The target was an ANTAR domain-containing response regulator from Pseudomonadota.

Target sequence: QKPDIVLIDVADPSRDVLEELALVSGPMERPVAMFVDESDGALTRAAIEAGVSAYVVAGLTANRIKPVLDAAIARFHMMRKMRMELAETRRALEERKMIDRAKGIVMRAKGIGEDEAYALLRRAAMDQGRRLAEVAQALVTAAELLK

Starting nanobody, numbered sequentially along the chain: EVQLLESGGGLVQAGDSLRLSCAASGRTDIIEIMGWFRQAPGKEREFVAAILWSGGSTYYADSVKGRFTISRDNAKNTVYLQMNSLKPEDTAIYYCAAISAGDDYYVPDPKEYSYWGQGTQVTVSS

Folding the sequences together gives this model.
């Protein structure tokens, strides 16, 4: 059964260990908690760049293991949620830009206002059972071809 | 705030016709799309038909094309679903739904609809 979190307990981590972690698995797919006895700023930065969800200096003790694991899991899920929200925001922005471009094309071609251009595009999308952004993309693509 | 109230459901025999109504009230000025969905027991909500609030363009699911007609009465803020040649597989709870003006949407996807009625049962016996 696959673990919910990957634990790495290394007394003295090296660049080789962090480099191997980056090559072997994607910490973006599962939370990774790394426990080290000593560290410096360069190793800390390298661990963050490798995607480690928790990097703890001063070793692993039984009293601290559960809170550290809980924090690592929570941070991983928060970061995953933020990445998903960013991707959705980018998609919505791209769709809005495409619709705005299509409205501009219609406004110029027919000499009409923005509200009328939107209504025309919405009617076309409805008639085709398609998203407005899809109709808009098709119009923008066609306009580029006709230049 | 948009309120939607369906009516006209009932028990009919295969081959019969039935007309559903959906009266919209409240902020009806923000409605862009009115649609009908249906849900049979154990199945996901399924798109039936939709009408553009202004202009009257319509779109139908393939399973109902030629048998069902969606229409709008502007004076009554009411949308109708005329269901002809009913089949037992049309048995479902029928829901009226509305999309308000806003971002892009895909008309057949129920997740796009912000306002829903309570539903009316249509049962078609063989």

All structures and binding effects described here were computed rather than measured.

## Mutant 1: p.Tyr105Arg

With p.Tyr105Arg in CDR3, predicted binding came out weaker than for the running best, the starting design. Tyr105 had rested against target Arg122 and hydrogen-bonded to it. The mutant could not be placed reliably on the target, possibly because its added positive charge was repelled by the arginines there.

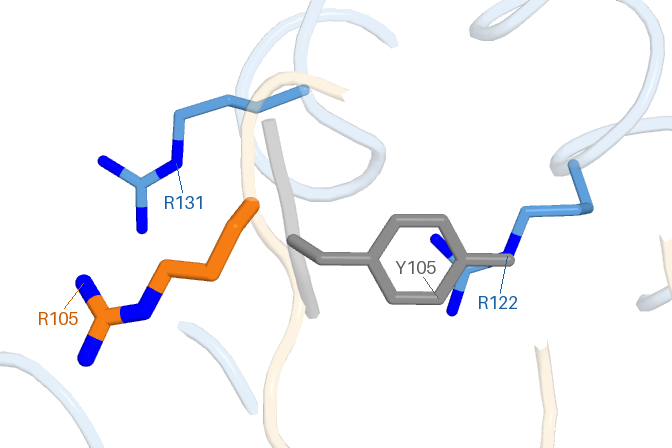
Close-up of p.Tyr105Arg with target Arg122 and Arg131, showing the old side chain in gray, the new one in orange and target residues in blue. Dashes in these pictures mark polar contacts in a single prediction; the text counts only contacts that most of the models share.

## Mutant 2: p.Tyr105Trp

The computed effect of p.Tyr105Trp on target engagement was a large improvement, making this the running best. Trp105 gave up the hydrogen bond to target Arg122 and only grazed Arg122, Arg130 and Arg131. However, binder Asp103 gained a hydrogen bond to target Tyr118 and contact with Tyr118 and Leu132. The benefit may therefore have been indirect, through a better seating of CDR3.

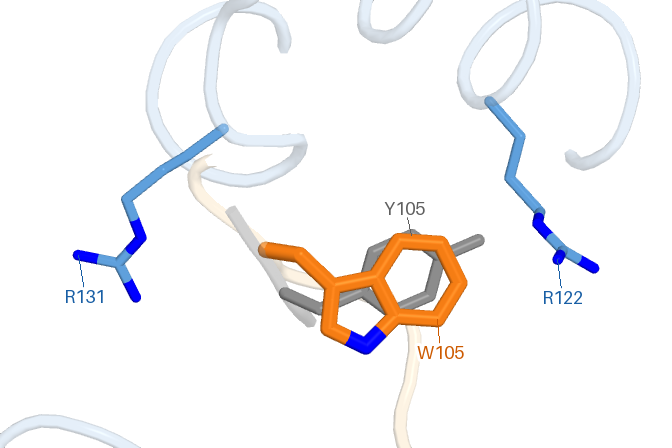
Close-up of p.Tyr105Trp with target Arg122 and Arg131.

## Mutant 3: p.Asp103Ser

Once p.Asp103Ser was introduced, the modelled binder held the target about as before, and the substitution was not kept. Asp103 had formed a salt bridge with target Arg96, besides its contacts with Tyr118 and Leu132. Ser103 instead made a backbone hydrogen bond to Arg122.

Neighbouring residues seemed to compensate. Binder Trp105 settled against target Arg122 and Arg123. Binder Asp104 lost its contact and salt bridge with Arg131, but hydrogen-bonded to Tyr118 and escaped the like charge of Glu95.

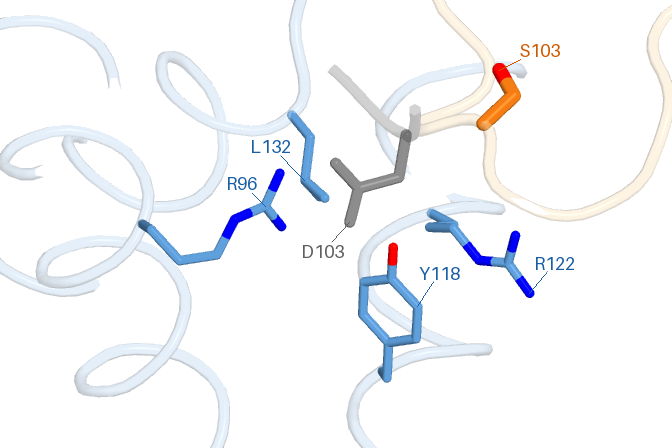
Close-up of p.Asp103Ser with target Arg96, Tyr118, Arg122 and Leu132.

## Mutant 4: p.Tyr59Trp

The binder bearing p.Tyr59Trp was predicted to stick far worse than the running best. Tyr59, in CDR2, had lain against target Gln128 and Gly129, where a helix gives way to a loop. No dependable binding geometry emerged for the mutant, so the larger indole may have fitted this turn poorly.

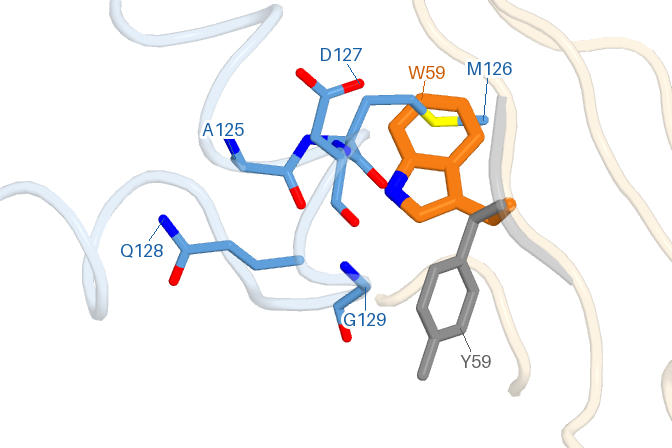
Close-up of p.Tyr59Trp, overlaid on the earlier pose, with target Ala125 through Gly129.

## Mutant 5: p.Leu52Gly

Compared with the running best, p.Leu52Gly was predicted to reduce affinity sharply. Leu52, in CDR2, had nestled against target Arg123 and Met126, and the mutant's position on the target was uncertain. Removing the side chain probably sacrificed hydrophobic contact with the methionine and the arginine's aliphatic stem.

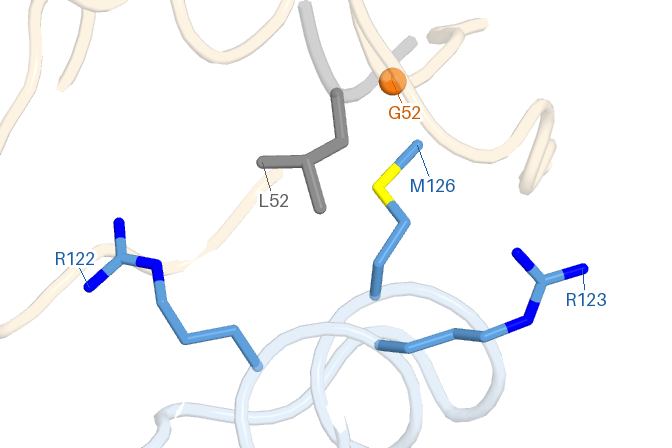
Close-up of p.Leu52Gly with target Arg122, Arg123 and Met126.

## Mutant 6: p.Asp103Tyr

With p.Asp103Tyr, computed binding came out much weaker than for the running best, and no reliable complex emerged. Tyrosine could not reproduce the salt bridge to target Arg96, but neither could the tolerated serine. The likelier problem was a bulky ring crowding target Tyr118 and Leu132.

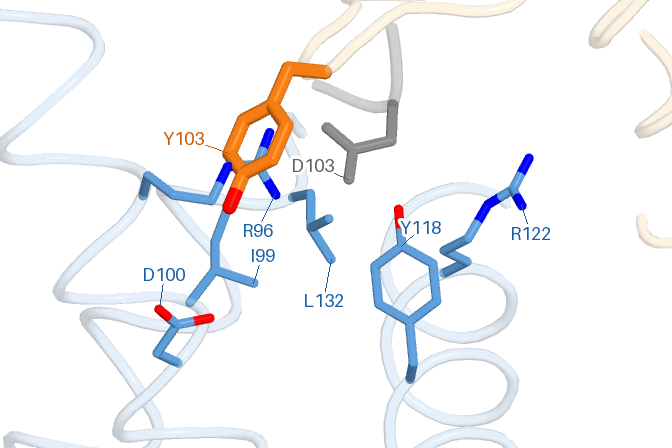
Close-up of p.Asp103Tyr, overlaid on the earlier pose, with target Arg96, Ile99, Asp100, Tyr118, Arg122 and Leu132.

## Mutant 7: p.Asp104Ile

Under p.Asp104Ile, predicted target engagement fell far below the running best. Asp104, in CDR3, had sat against target Arg131, Leu132 and Ala133, forming a salt bridge with the arginine and hydrogen bonds to the backbone of the other two. The mutant found no convincing placement. Isoleucine removed a like charge near target Glu95, but its nonpolar side chain presumably left those backbone groups without a partner.

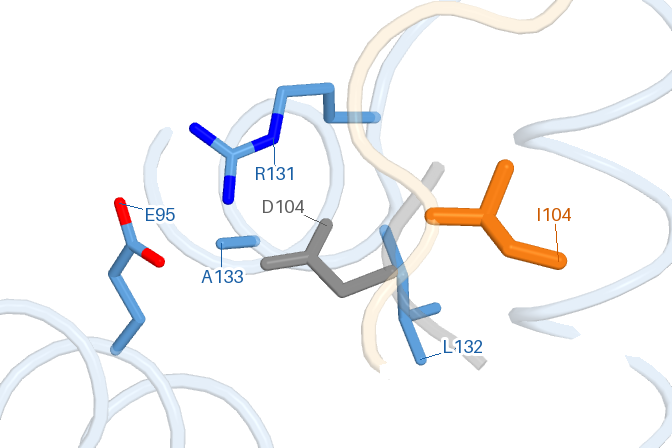
Close-up of p.Asp104Ile, overlaid on the earlier pose, with target Glu95, Arg131, Leu132 and Ala133.

## Mutant 8: p.Asp104Asn

Once p.Asp104Asn was introduced, the modelled binder held the target more tightly, and this mutant, which retained Trp105, became the running best. Asn104 kept the hydrogen bonds to the backbone of target Leu132 and Ala133, while a backbone hydrogen bond to Arg131 replaced the salt bridge. It also hydrogen-bonded to target Glu95, which aspartate had faced with a like charge. Turning that repulsion into an attraction apparently outweighed the lost ion pair.

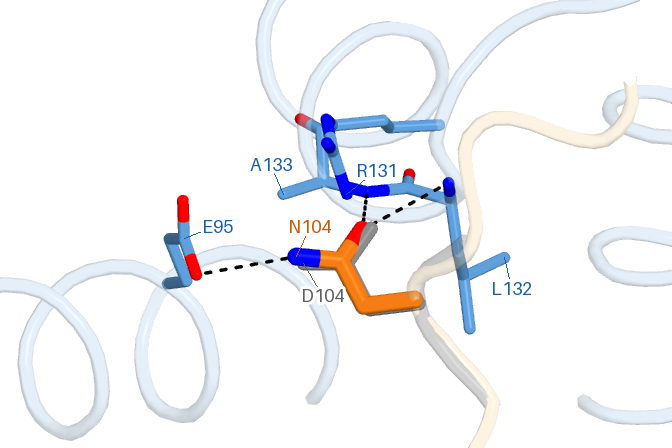
Close-up of p.Asp104Asn with target Glu95, Arg131, Leu132 and Ala133.

## Mutant 9: p.Thr58Val

The binder bearing p.Thr58Val was expected to stick about as well as the running best, which stayed unchanged. Threonine and valine alike only brushed target Met126 and Asp127. Exchanging a hydroxyl for a methyl group seemed to matter little at this peripheral CDR2 position.

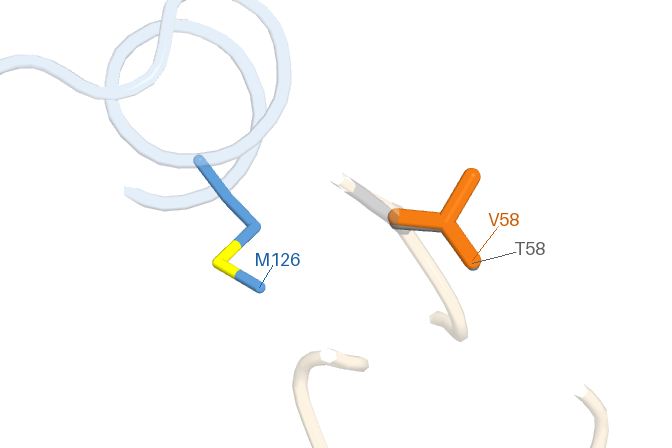
Close-up of p.Thr58Val with target Met126.

## Mutant 10: p.Ser57Asp

Relative to the running best, p.Ser57Asp was predicted to lower affinity greatly. Ser57, in CDR2, had touched target Met126 and hydrogen-bonded to Asp127. The mutant could not be positioned with confidence, plausibly because it set a carboxylate against another where a hydroxyl had served as a donor.

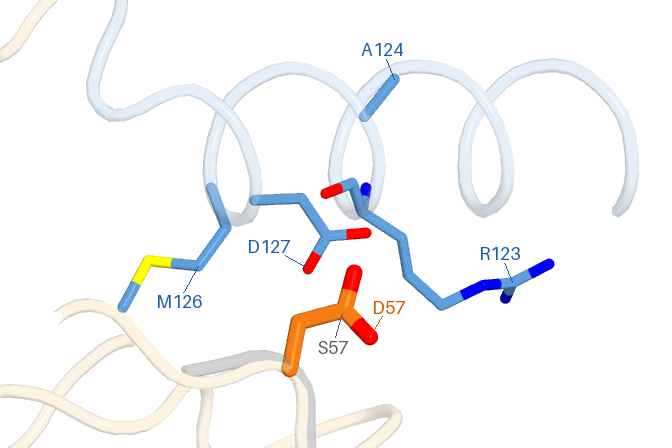
Close-up of p.Ser57Asp, overlaid on the earlier pose, with target Arg123, Ala124, Met126 and Asp127.

## Mutant 11: p.Leu52His

With p.Leu52His, predicted binding came out far weaker than for the running best, and the binding geometry was unresolved. Histidine offered bulk that glycine had lacked, but its flat, polar ring was probably a poor replacement for leucine against target Arg123 and Met126.

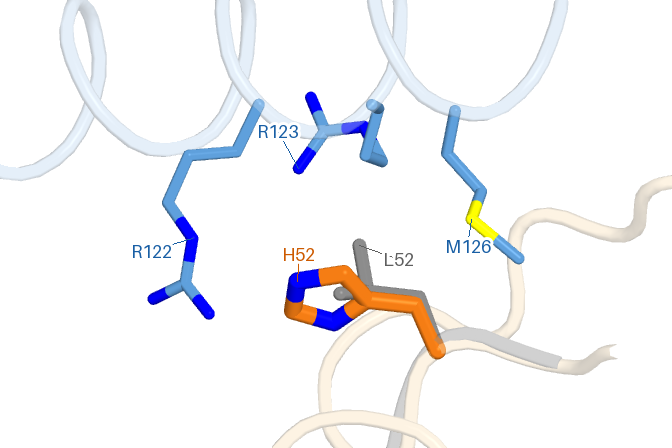
Close-up of p.Leu52His, overlaid on the earlier pose, with target Arg122, Arg123 and Met126.

## Mutant 12: p.Ser57Arg

The computed effect of p.Ser57Arg was a steep drop in target engagement relative to the running best. Arginine could in principle have paired with target Asp127, yet no trustworthy complex emerged. Since both charges had fared badly, the site seemed to suit a small, neutral side chain that fitted beside Met126.

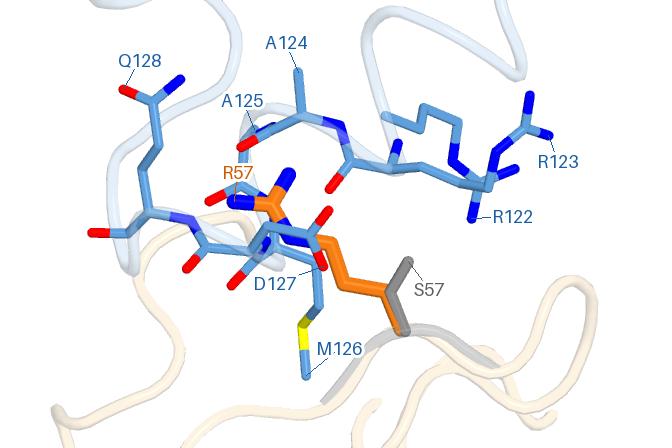
Close-up of p.Ser57Arg, overlaid on the earlier pose, with target Arg122 through Gln128.

## Mutant 13: p.Asn104Ser

Once p.Asn104Ser was introduced, the modelled binder held the target much more loosely than the running best. Ser104 kept the hydrogen bond to target Glu95 but lost those involving Arg131, Leu132 and Ala133. Binder Asp103 also stopped resting against target Tyr118 and Leu132, and new contacts from binder Trp105 to Ala125 and Met126 did not make up the difference. Serine was probably too short to bridge Glu95 and the target backbone.

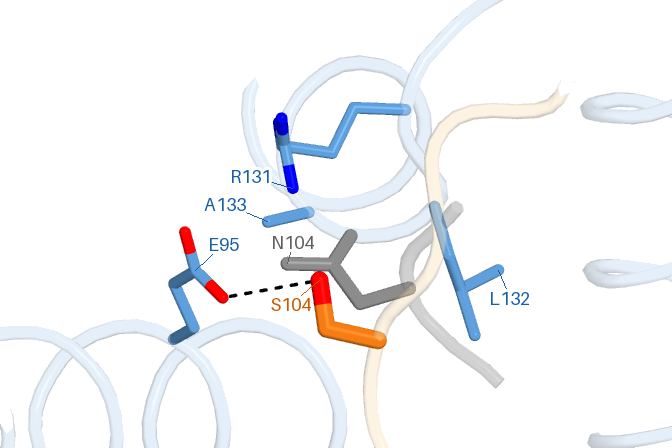
Close-up of p.Asn104Ser with target Glu95, Arg131, Leu132 and Ala133.

## Mutant 14: p.Leu52Val

The binder bearing p.Leu52Val was predicted to stick far worse than the running best and had no well-defined placement. Valine was hydrophobic but shorter, and may not have reached target Arg123 and Met126. Together with glycine and histidine, it suggested that leucine's length and shape mattered as well as its nonpolar character.

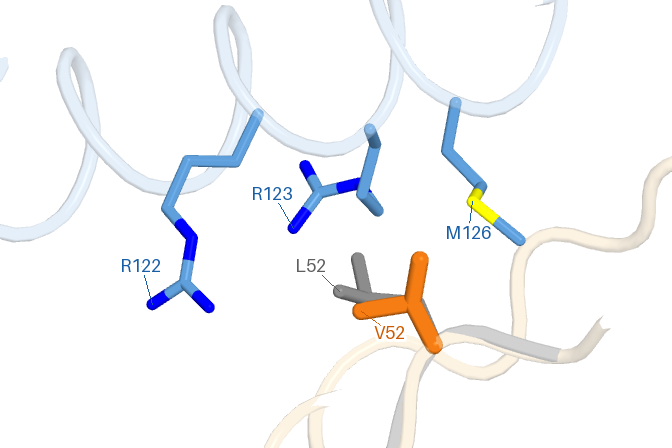
Close-up of p.Leu52Val, overlaid on the earlier pose, with target Arg122, Arg123 and Met126.

## Mutant 15: p.Glu32Gln

Compared with the running best, p.Glu32Gln was predicted to reduce affinity severely. Glu32, in CDR1, had formed a salt bridge with target Arg122, and the mutant could not be reliably placed. Because glutamine is nearly the same shape, the missing charge was the likely cause. An acid-to-amide change had helped at binder position 104, but that acid had lain beside another.

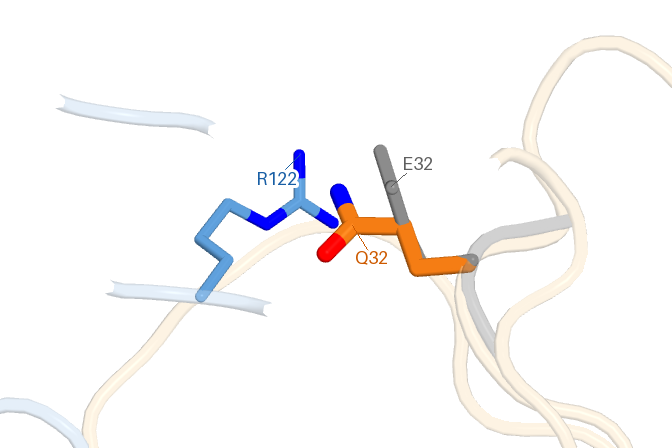
Close-up of p.Glu32Gln, overlaid on the earlier pose, with target Arg122.

## The overall best design

The best design carried p.Tyr105Trp and p.Asp104Asn. Its predicted binding was far better than that of the starting nanobody, although the interface was modelled with only moderate confidence.

Final sequence: EVQLLESGGGLVQAGDSLRLSCAASGRTDIIEIMGWFRQAPGKEREFVAAILWSGGSTYYADSVKGRFTISRDNAKNTVYLQMNSLKPEDTAIYYCAAISAGDNWYVPDPKEYSYWGQGTQVTVSS

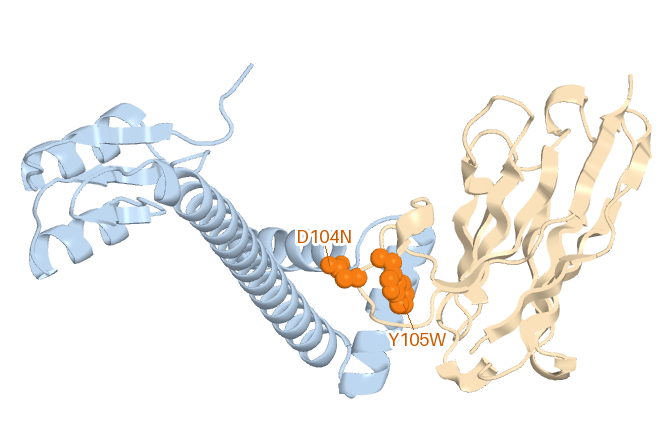
The whole final complex, with the target in pale blue, the binder in pale orange and the side chains that differ from the start as orange spheres.

## What the target wanted

The predictions favored a close nonpolar fit around target Met126, supplied by binder Leu52, Ile33 and Val107, and acids opposite the target's arginines: Glu32 with Arg122, Asp103 with Arg96 and Glu112 with Arg131, which binder Tyr106 also touched. Ile33, Tyr106, Val107 and Glu112 were never varied, so their importance remained untested.

In CDR3, the predictions favored tryptophan at 105, a small polar residue at 103, and asparagine at 104 to link target Glu95 with the backbone of Leu132 and Ala133. In CDR2, they favored Ser57 facing target Asp127 and Tyr59 against Gln128 and Gly129, while position 58 accepted threonine or valine.

They argued against neutralizing binder Glu32, shortening Leu52 or making it polar, placing charge at 57, adding bulk at 59 or 103, putting a short or nonpolar side chain at 104, and bringing arginine to 105.